# Nanobody replacements against a Microbacterium DUF6891 protein

The target is a DUF6891 domain-containing protein from Microbacterium.

Target sequence: MGFLDRLFGKNVPAPQAAPLASDPNLAELRRTAQDAVIPGFRDFDEVVQQVQDVHELDDAATAEAVVREVWAERRRVEQGWPSVTEGDRLRTAFAILEARGFVARADFTCCNTCGTAEIDDERTPAPSDETGAPQFREWAYTFFHQQDAERLAEEPAHLFLTFSAFAPLRDLDPGLLAAADVGDEAARSEVWRQTDARVGRIVADALAEAGLPVEWDGDPAHRIVIPLPQWRNRLPGTAPATA

Starting nanobody, numbered sequentially along the chain: QVQLQESGGGLVQPGSSLRLSCAASGFPTFNPIMHWVRQAPGKGPEWVSIINKDGTDTNYATSVKGRFSISRDNPSKTLYLQMNSLRPEDSAVYYCARINPRLWVFFGLGEAIDYRGQGTQVTVSS

Structure prediction before any mutation:
């Protein structure tokens, strides 16, 4: 059973007063808030909306109060961190990848299926070639989705990266490419396997260059893992003043 | 269900201008990469133009570059193609479309179109 299944309870609380730390419904709200805040990719209002949506709250006031407490706690914890954190190293790795023609996205969509369907829209158009087909600046991608990000609130943390190319590589074995071009399904599968293996190697290498630990067996059917004792990424801003 | 509806076509003389529109519905937020594609009688589909999510990056087929301009208005979920200096060879049915690039690689443009509208006819003749 997934972590999110435990958080989607259909309770209908009717809060009347300030949250109490021992209230079981408040503990669930707080846990949802922590999972959304601690990764450090979402702004305050996004987290409030998520807590409200997950717990089907009619009113934002309870969600906002819980999130404000969690946000303030996280801001206090940040004060003890070194100047360069795991979040900074990930941004460095993504910059390395973007310089190599990648679309690299953090906290991208709700799940792997959605992310894979939507990542194509993150590309940058480039001048067309003689074939008349649209061209793009980027040739490959990596991302982790919102549920991957939420698991960074656990200690130890593990971050899973999805990766592939927008089109198969054209510098593979010519015989293999020729067979794939005429519709040989085994050849097409092997072209994609070799393409994704190279993409994965580039992602793994960029993570290591940025100083992140990497676990990957070289099999493109498996996601790349960043295992961490803890995840430290500074929040993207301050909580809005209370209205 | 995503739906696209093109409009603004017509019969015009060479050198004329037309502005095509594409109204989108069924998107919660209208932000995908969008294309214009055209198809002349007896020919396969031909890619015309592309625009990114926020409209800041565009590109064009060499046959239309300098004459056509793609734009979008995301709040109104509308895509546009401004066509200037029209030529008889621009005569076609024009479609706004979303394209799956993985399918294009192996199956060509026609198979790669995820969805498009019914199209709008542009006829350029003297």

Every structure and binding outcome described here is computed rather than measured.

## R102S

In the binder's CDR3 loop, serine replaces Arg102, which only grazes target Tyr141, Ala165, Phe166 and Trp192. Carrying R102S, the binder is predicted to attach far less firmly than the starting design. No reliable binding pose emerges, and the arginine's light contacts do not explain so large a loss.

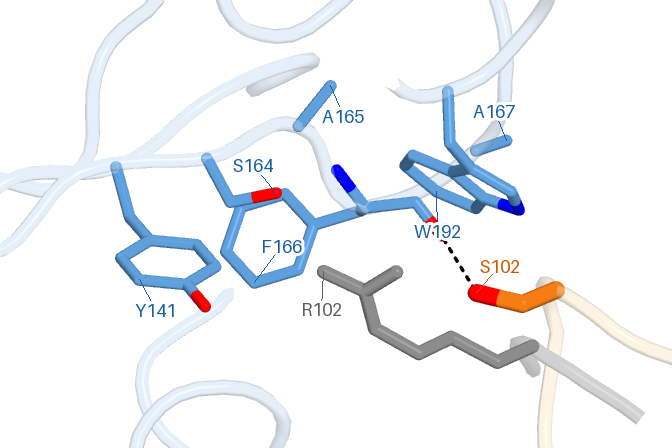
R102S near target Tyr141, Phe166 and Trp192, with the old side chain gray, the new one orange and target residues blue. Each close-up shows one of several predicted models, with close polar atoms joined by dashes; only those that persist from model to model count as bonds in the text.

## I33A

This replacement shortens Ile33 in CDR1, which rests against target Asp121 and Arg123 and hydrogen-bonds to Asp121 through its backbone. With I33A in place, predicted binding is far weaker than for the starting design. The mutant cannot be placed with confidence. Alanine retains the backbone groups, so the lost side-chain packing probably matters.

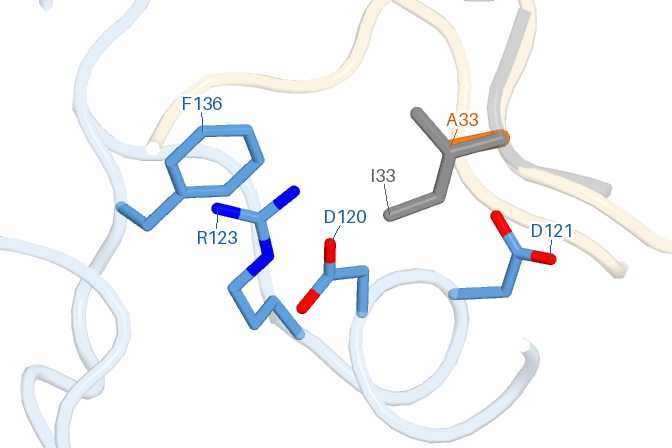
I33A laid onto the earlier design's pose, near target Asp121 and Arg123.

## K53R

Arginine replaces CDR2's Lys53, which touches target Asp121 and forms a salt bridge with Glu122. In the models, K53R appears to leave binding about the same. Both contacts persist, suggesting that either positive side chain suits this acidic stretch of helix. The starting design remains the current lead.

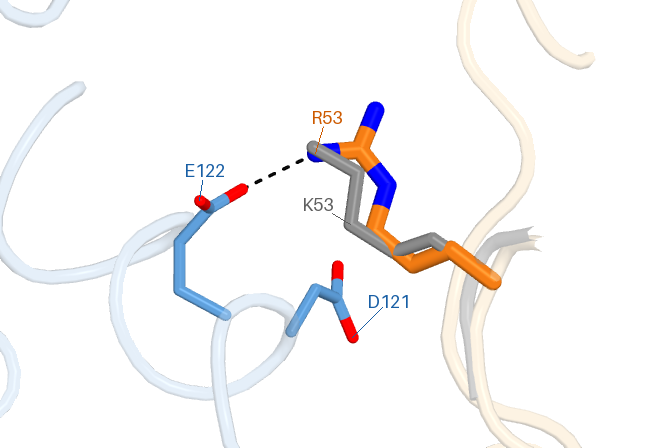
K53R beside target Asp121 and Glu122.

## R102Y/F106R

Two CDR3 residues change: Arg102, lightly touching the target around Phe166, and Phe106, which lies against target Pro168 and Arg188. Carrying R102Y/F106R, the binder is expected to hold far less firmly than the current lead. Its position becomes uncertain. A new positive charge near target Arg188 could be repulsive, but the two effects cannot be separated.

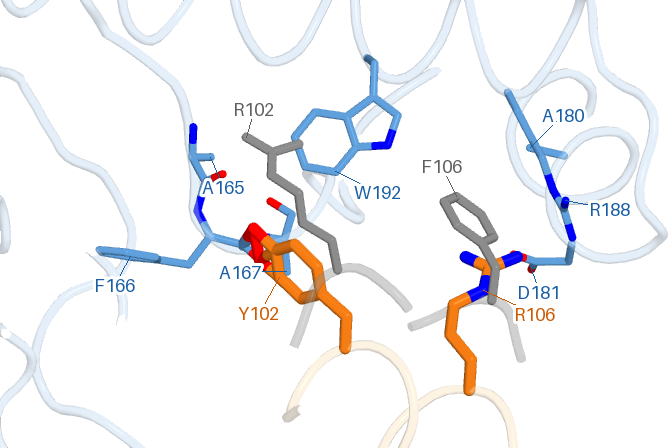
R102Y/F106R near target Phe166, Arg188 and Trp192.

## D57E/W104F

Glutamate replaces CDR2's Asp57, which meets target Thr124 and Pro125, while phenylalanine replaces CDR3's Trp104, which meets target Ala133 and Pro134. With D57E/W104F in place, modelled binding is stronger, and this mutant becomes the current lead. Both positions keep their packing partners, and Glu57 adds a salt bridge to target Arg137. Its extra methylene may supply the reach, although neither replacement is tested alone.

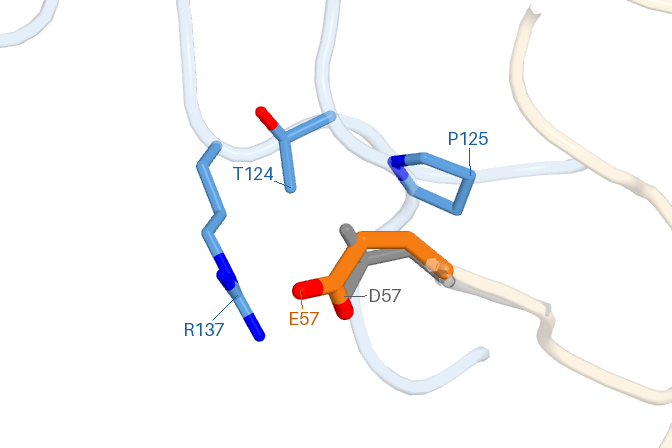
D57E beside target Thr124, Pro125 and Arg137.

## I51Y

Tyrosine replaces Ile51, a CDR2 residue with no persistent target contact. I51Y appears to impair predicted binding severely relative to the current lead, leaving no dependable pose. The bulky ring may disturb the support for neighbouring binder residues Ile50 and Asn52, which both touch target Pro125.

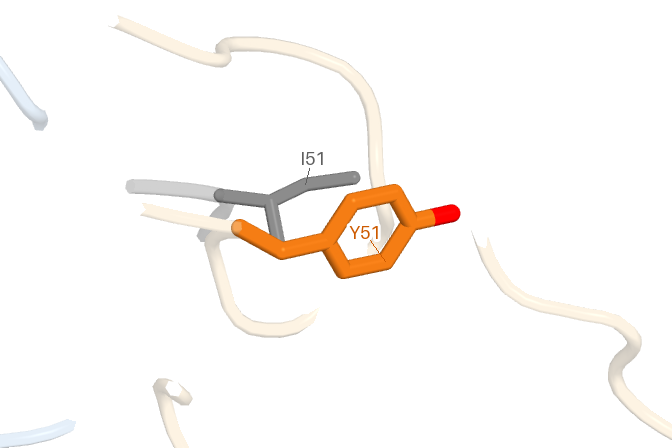
I51Y, with no target residue close enough to be drawn.

## I51M

The same Ile51, out of steady contact with the target, now becomes methionine. Carrying I51M, the binder is predicted to attach less firmly than the current lead. Met51 makes no lasting target contact either, so contacts offer no explanation. Branched isoleucine may brace the loop better than methionine or tyrosine.

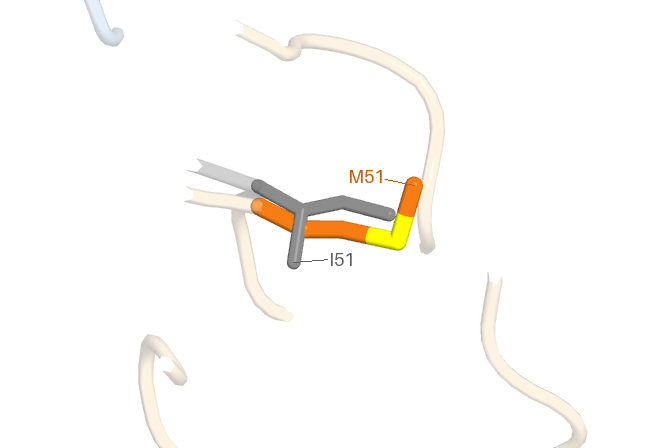
I51M, with no target residue within drawing distance.

## P101L

Leucine replaces CDR3's Pro101, which sits against target Asp120 and Arg123. With P101L in place, computed binding is about the same as for the current lead, which is retained. Leu101 instead meets target Pro134 and Phe136, and binder Lys53 picks up contact with target Asp121. The gains and losses may roughly cancel.

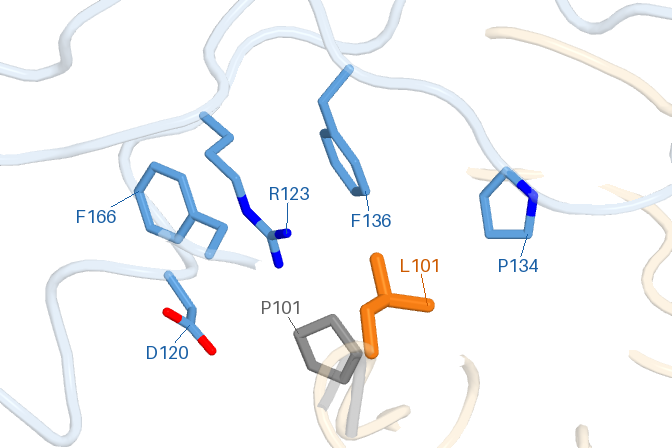
P101L among target Asp120, Arg123, Pro134 and Phe136.

## P101M

Methionine now takes the place of Pro101 beside target Asp120 and Arg123. P101M appears to improve modelled binding and is carried into the current lead. Like leucine, Met101 reaches target Pro134 and Phe136, so that hydrophobic contact alone cannot explain the gain. Binder Arg102 also settles against target Phe166, and binder Val105 against target Arg170, suggesting that the flexible, unbranched chain lets CDR3 seat better.

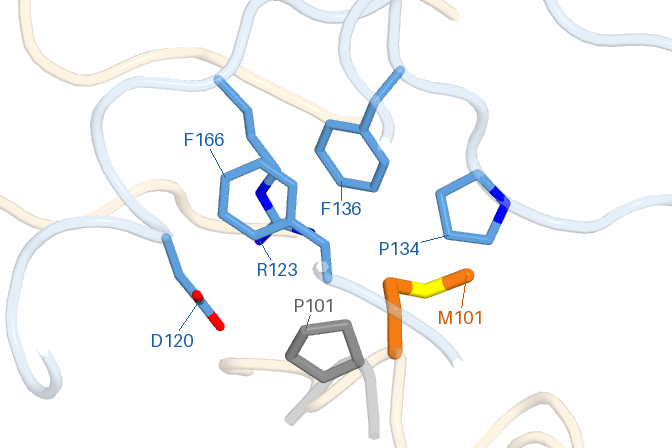
P101M among target Asp120, Arg123, Pro134, Phe136 and Phe166.

## I50F/R98K

This mutant alters CDR2's Ile50, nestled against target Pro125 and Phe136, and CDR3's Arg98, salt-bridged to target Asp121. Carrying I50F/R98K, the binder is expected to attach far less firmly than the current lead. No convincing complex emerges. Phenylalanine may crowd its site, lysine may miss arginine's bonding geometry, or both.

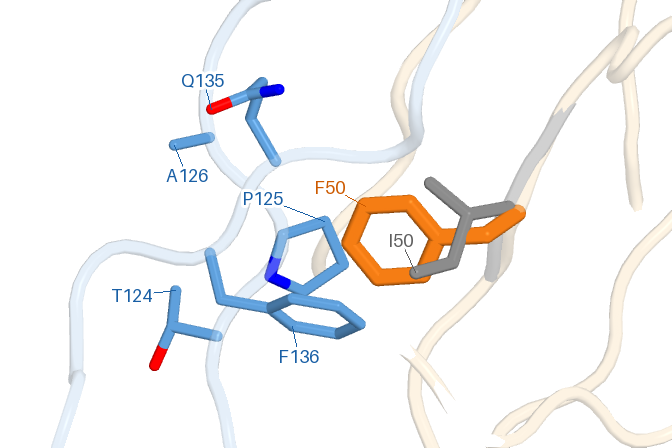
I50F laid onto the earlier design's pose, near target Pro125 and Phe136.

## R98Y

Here only binder Arg98, the ionic partner of target Asp121, is replaced. With R98Y in place, predicted binding is weaker than for the current lead. Tyr98 merely brushes target Ala117, Asp120 and Asp121. A neutral ring cannot form the salt bridge, which probably accounts for the decline.

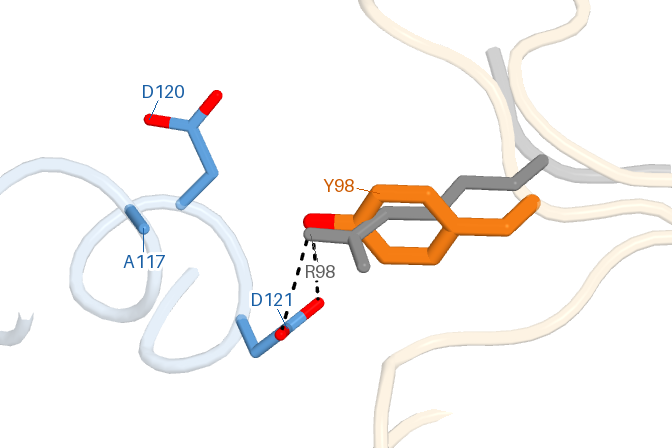
R98Y beside target Ala117, Asp120 and Asp121.

## I33R/M101P

Arginine replaces binder Ile33, which contacts target Asp121 and Arg123, while Met101, resting on target Pro134 and Phe136, reverts to proline. I33R/M101P appears to impair computed binding greatly relative to the current lead.

Arg33 gains a salt bridge and a hydrogen bond with target Asp120 but brings its charge close to target Arg123. Pro101 touches only Asp120. Binder Arg102 gains a hydrogen bond to target Ser164 but loses its Asp120 salt bridge and Phe166 contact, and binder Val105 leaves target Arg170. Repulsion and a less well seated CDR3 may both contribute.

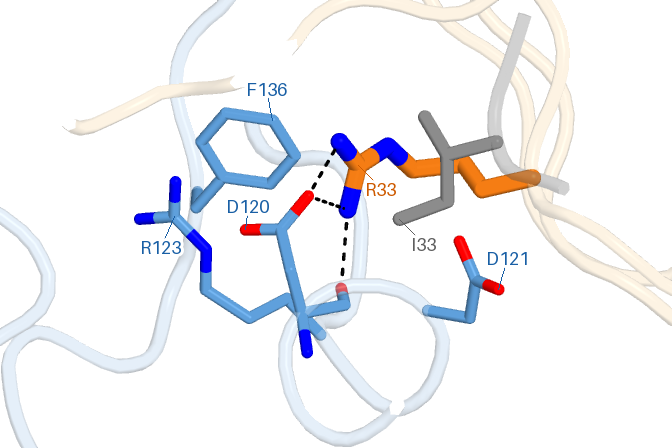
I33R among target Asp120, Asp121, Arg123 and Phe136.

## F107Y

This replacement adds a hydroxyl to CDR3's Phe107, which leans on target Arg188. Carrying F107Y, the binder is predicted to attach more firmly and becomes the current lead. Tyr107 keeps that contact and hydrogen-bonds to target Glu185, while the backbone of binder Phe106 gains a hydrogen bond to Arg188. The hydroxyl probably adds a polar anchor on this helical surface without sacrificing ring packing.

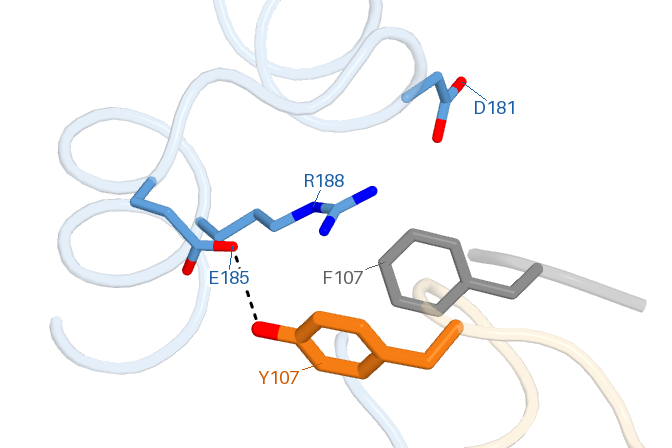
F107Y beside target Asp181, Glu185 and Arg188.

## N59L

Leucine replaces CDR2's Asn59, which hydrogen-bonds to the backbone of target Ala126 and touches Pro127. With N59L in place, modelled binding is far weaker than for the current lead.

Leu59 lies along target Pro125, Ala126 and Pro127, but its side chain cannot hydrogen-bond. Binder Tyr60 loses its backbone hydrogen bond to target Ser128, and binder Glu57 parts from target Thr124. A new hydrogen bond from binder Arg102 to target Ala165's backbone apparently cannot compensate. The amide likely keeps CDR2 aligned with the target loop.

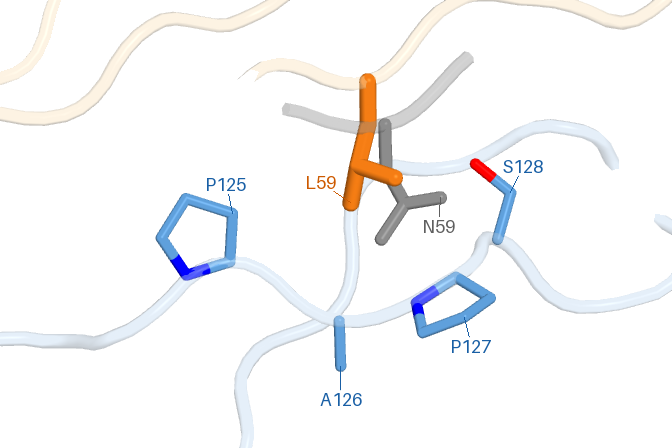
N59L beside target Pro125, Ala126, Pro127 and Ser128.

## What the target asks of a binder

The best design carries D57E/P101M/W104F/F107Y. Its interface is modelled with confidence, and its predicted binding is far better than that of the starting design.

Final sequence: QVQLQESGGGLVQPGSSLRLSCAASGFPTFNPIMHWVRQAPGKGPEWVSIINKDGTETNYATSVKGRFSISRDNPSKTLYLQMNSLRPEDSAVYYCARINMRLFVFYGLGEAIDYRGQGTQVTVSS

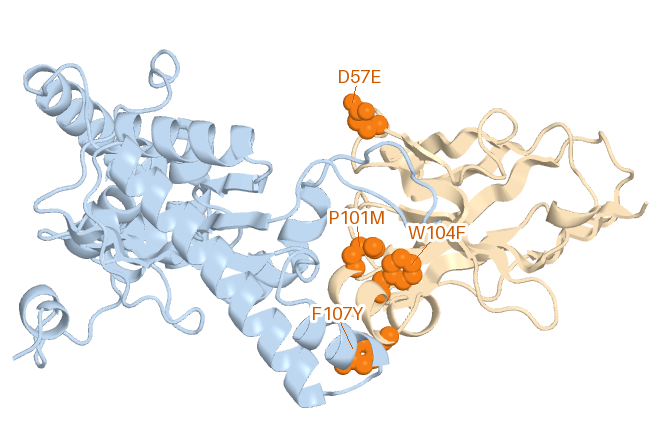
The final complex, with the target pale blue, the binder pale orange and side chains that differ from the start as orange spheres.

Facing the target's acidic Asp120 to Glu122, the predictions favor binder arginines at 98 and 102, lysine or arginine at 53, and isoleucine packing at 33. Along the following target loop, they favor a hydrogen-bonding asparagine at binder position 59 and a flexible, hydrophobic methionine at 101. Binder Glu57 and Phe104 are favored as a pair, although the bridge to target Arg137 is absent from the final model. Around target Glu185 and Arg188, the preferred binder offers aromatic rings at 106 and 107, the latter bearing a hydroxyl.

The predictions disfavor shrinking binder Ile33 or Arg102, removing the charge at 98 or the amide at 59, and disturbing Ile51 despite its lack of target contacts. Arginine at 33 or 106 and phenylalanine at 50 also warrant caution, though each is tested only alongside another replacement.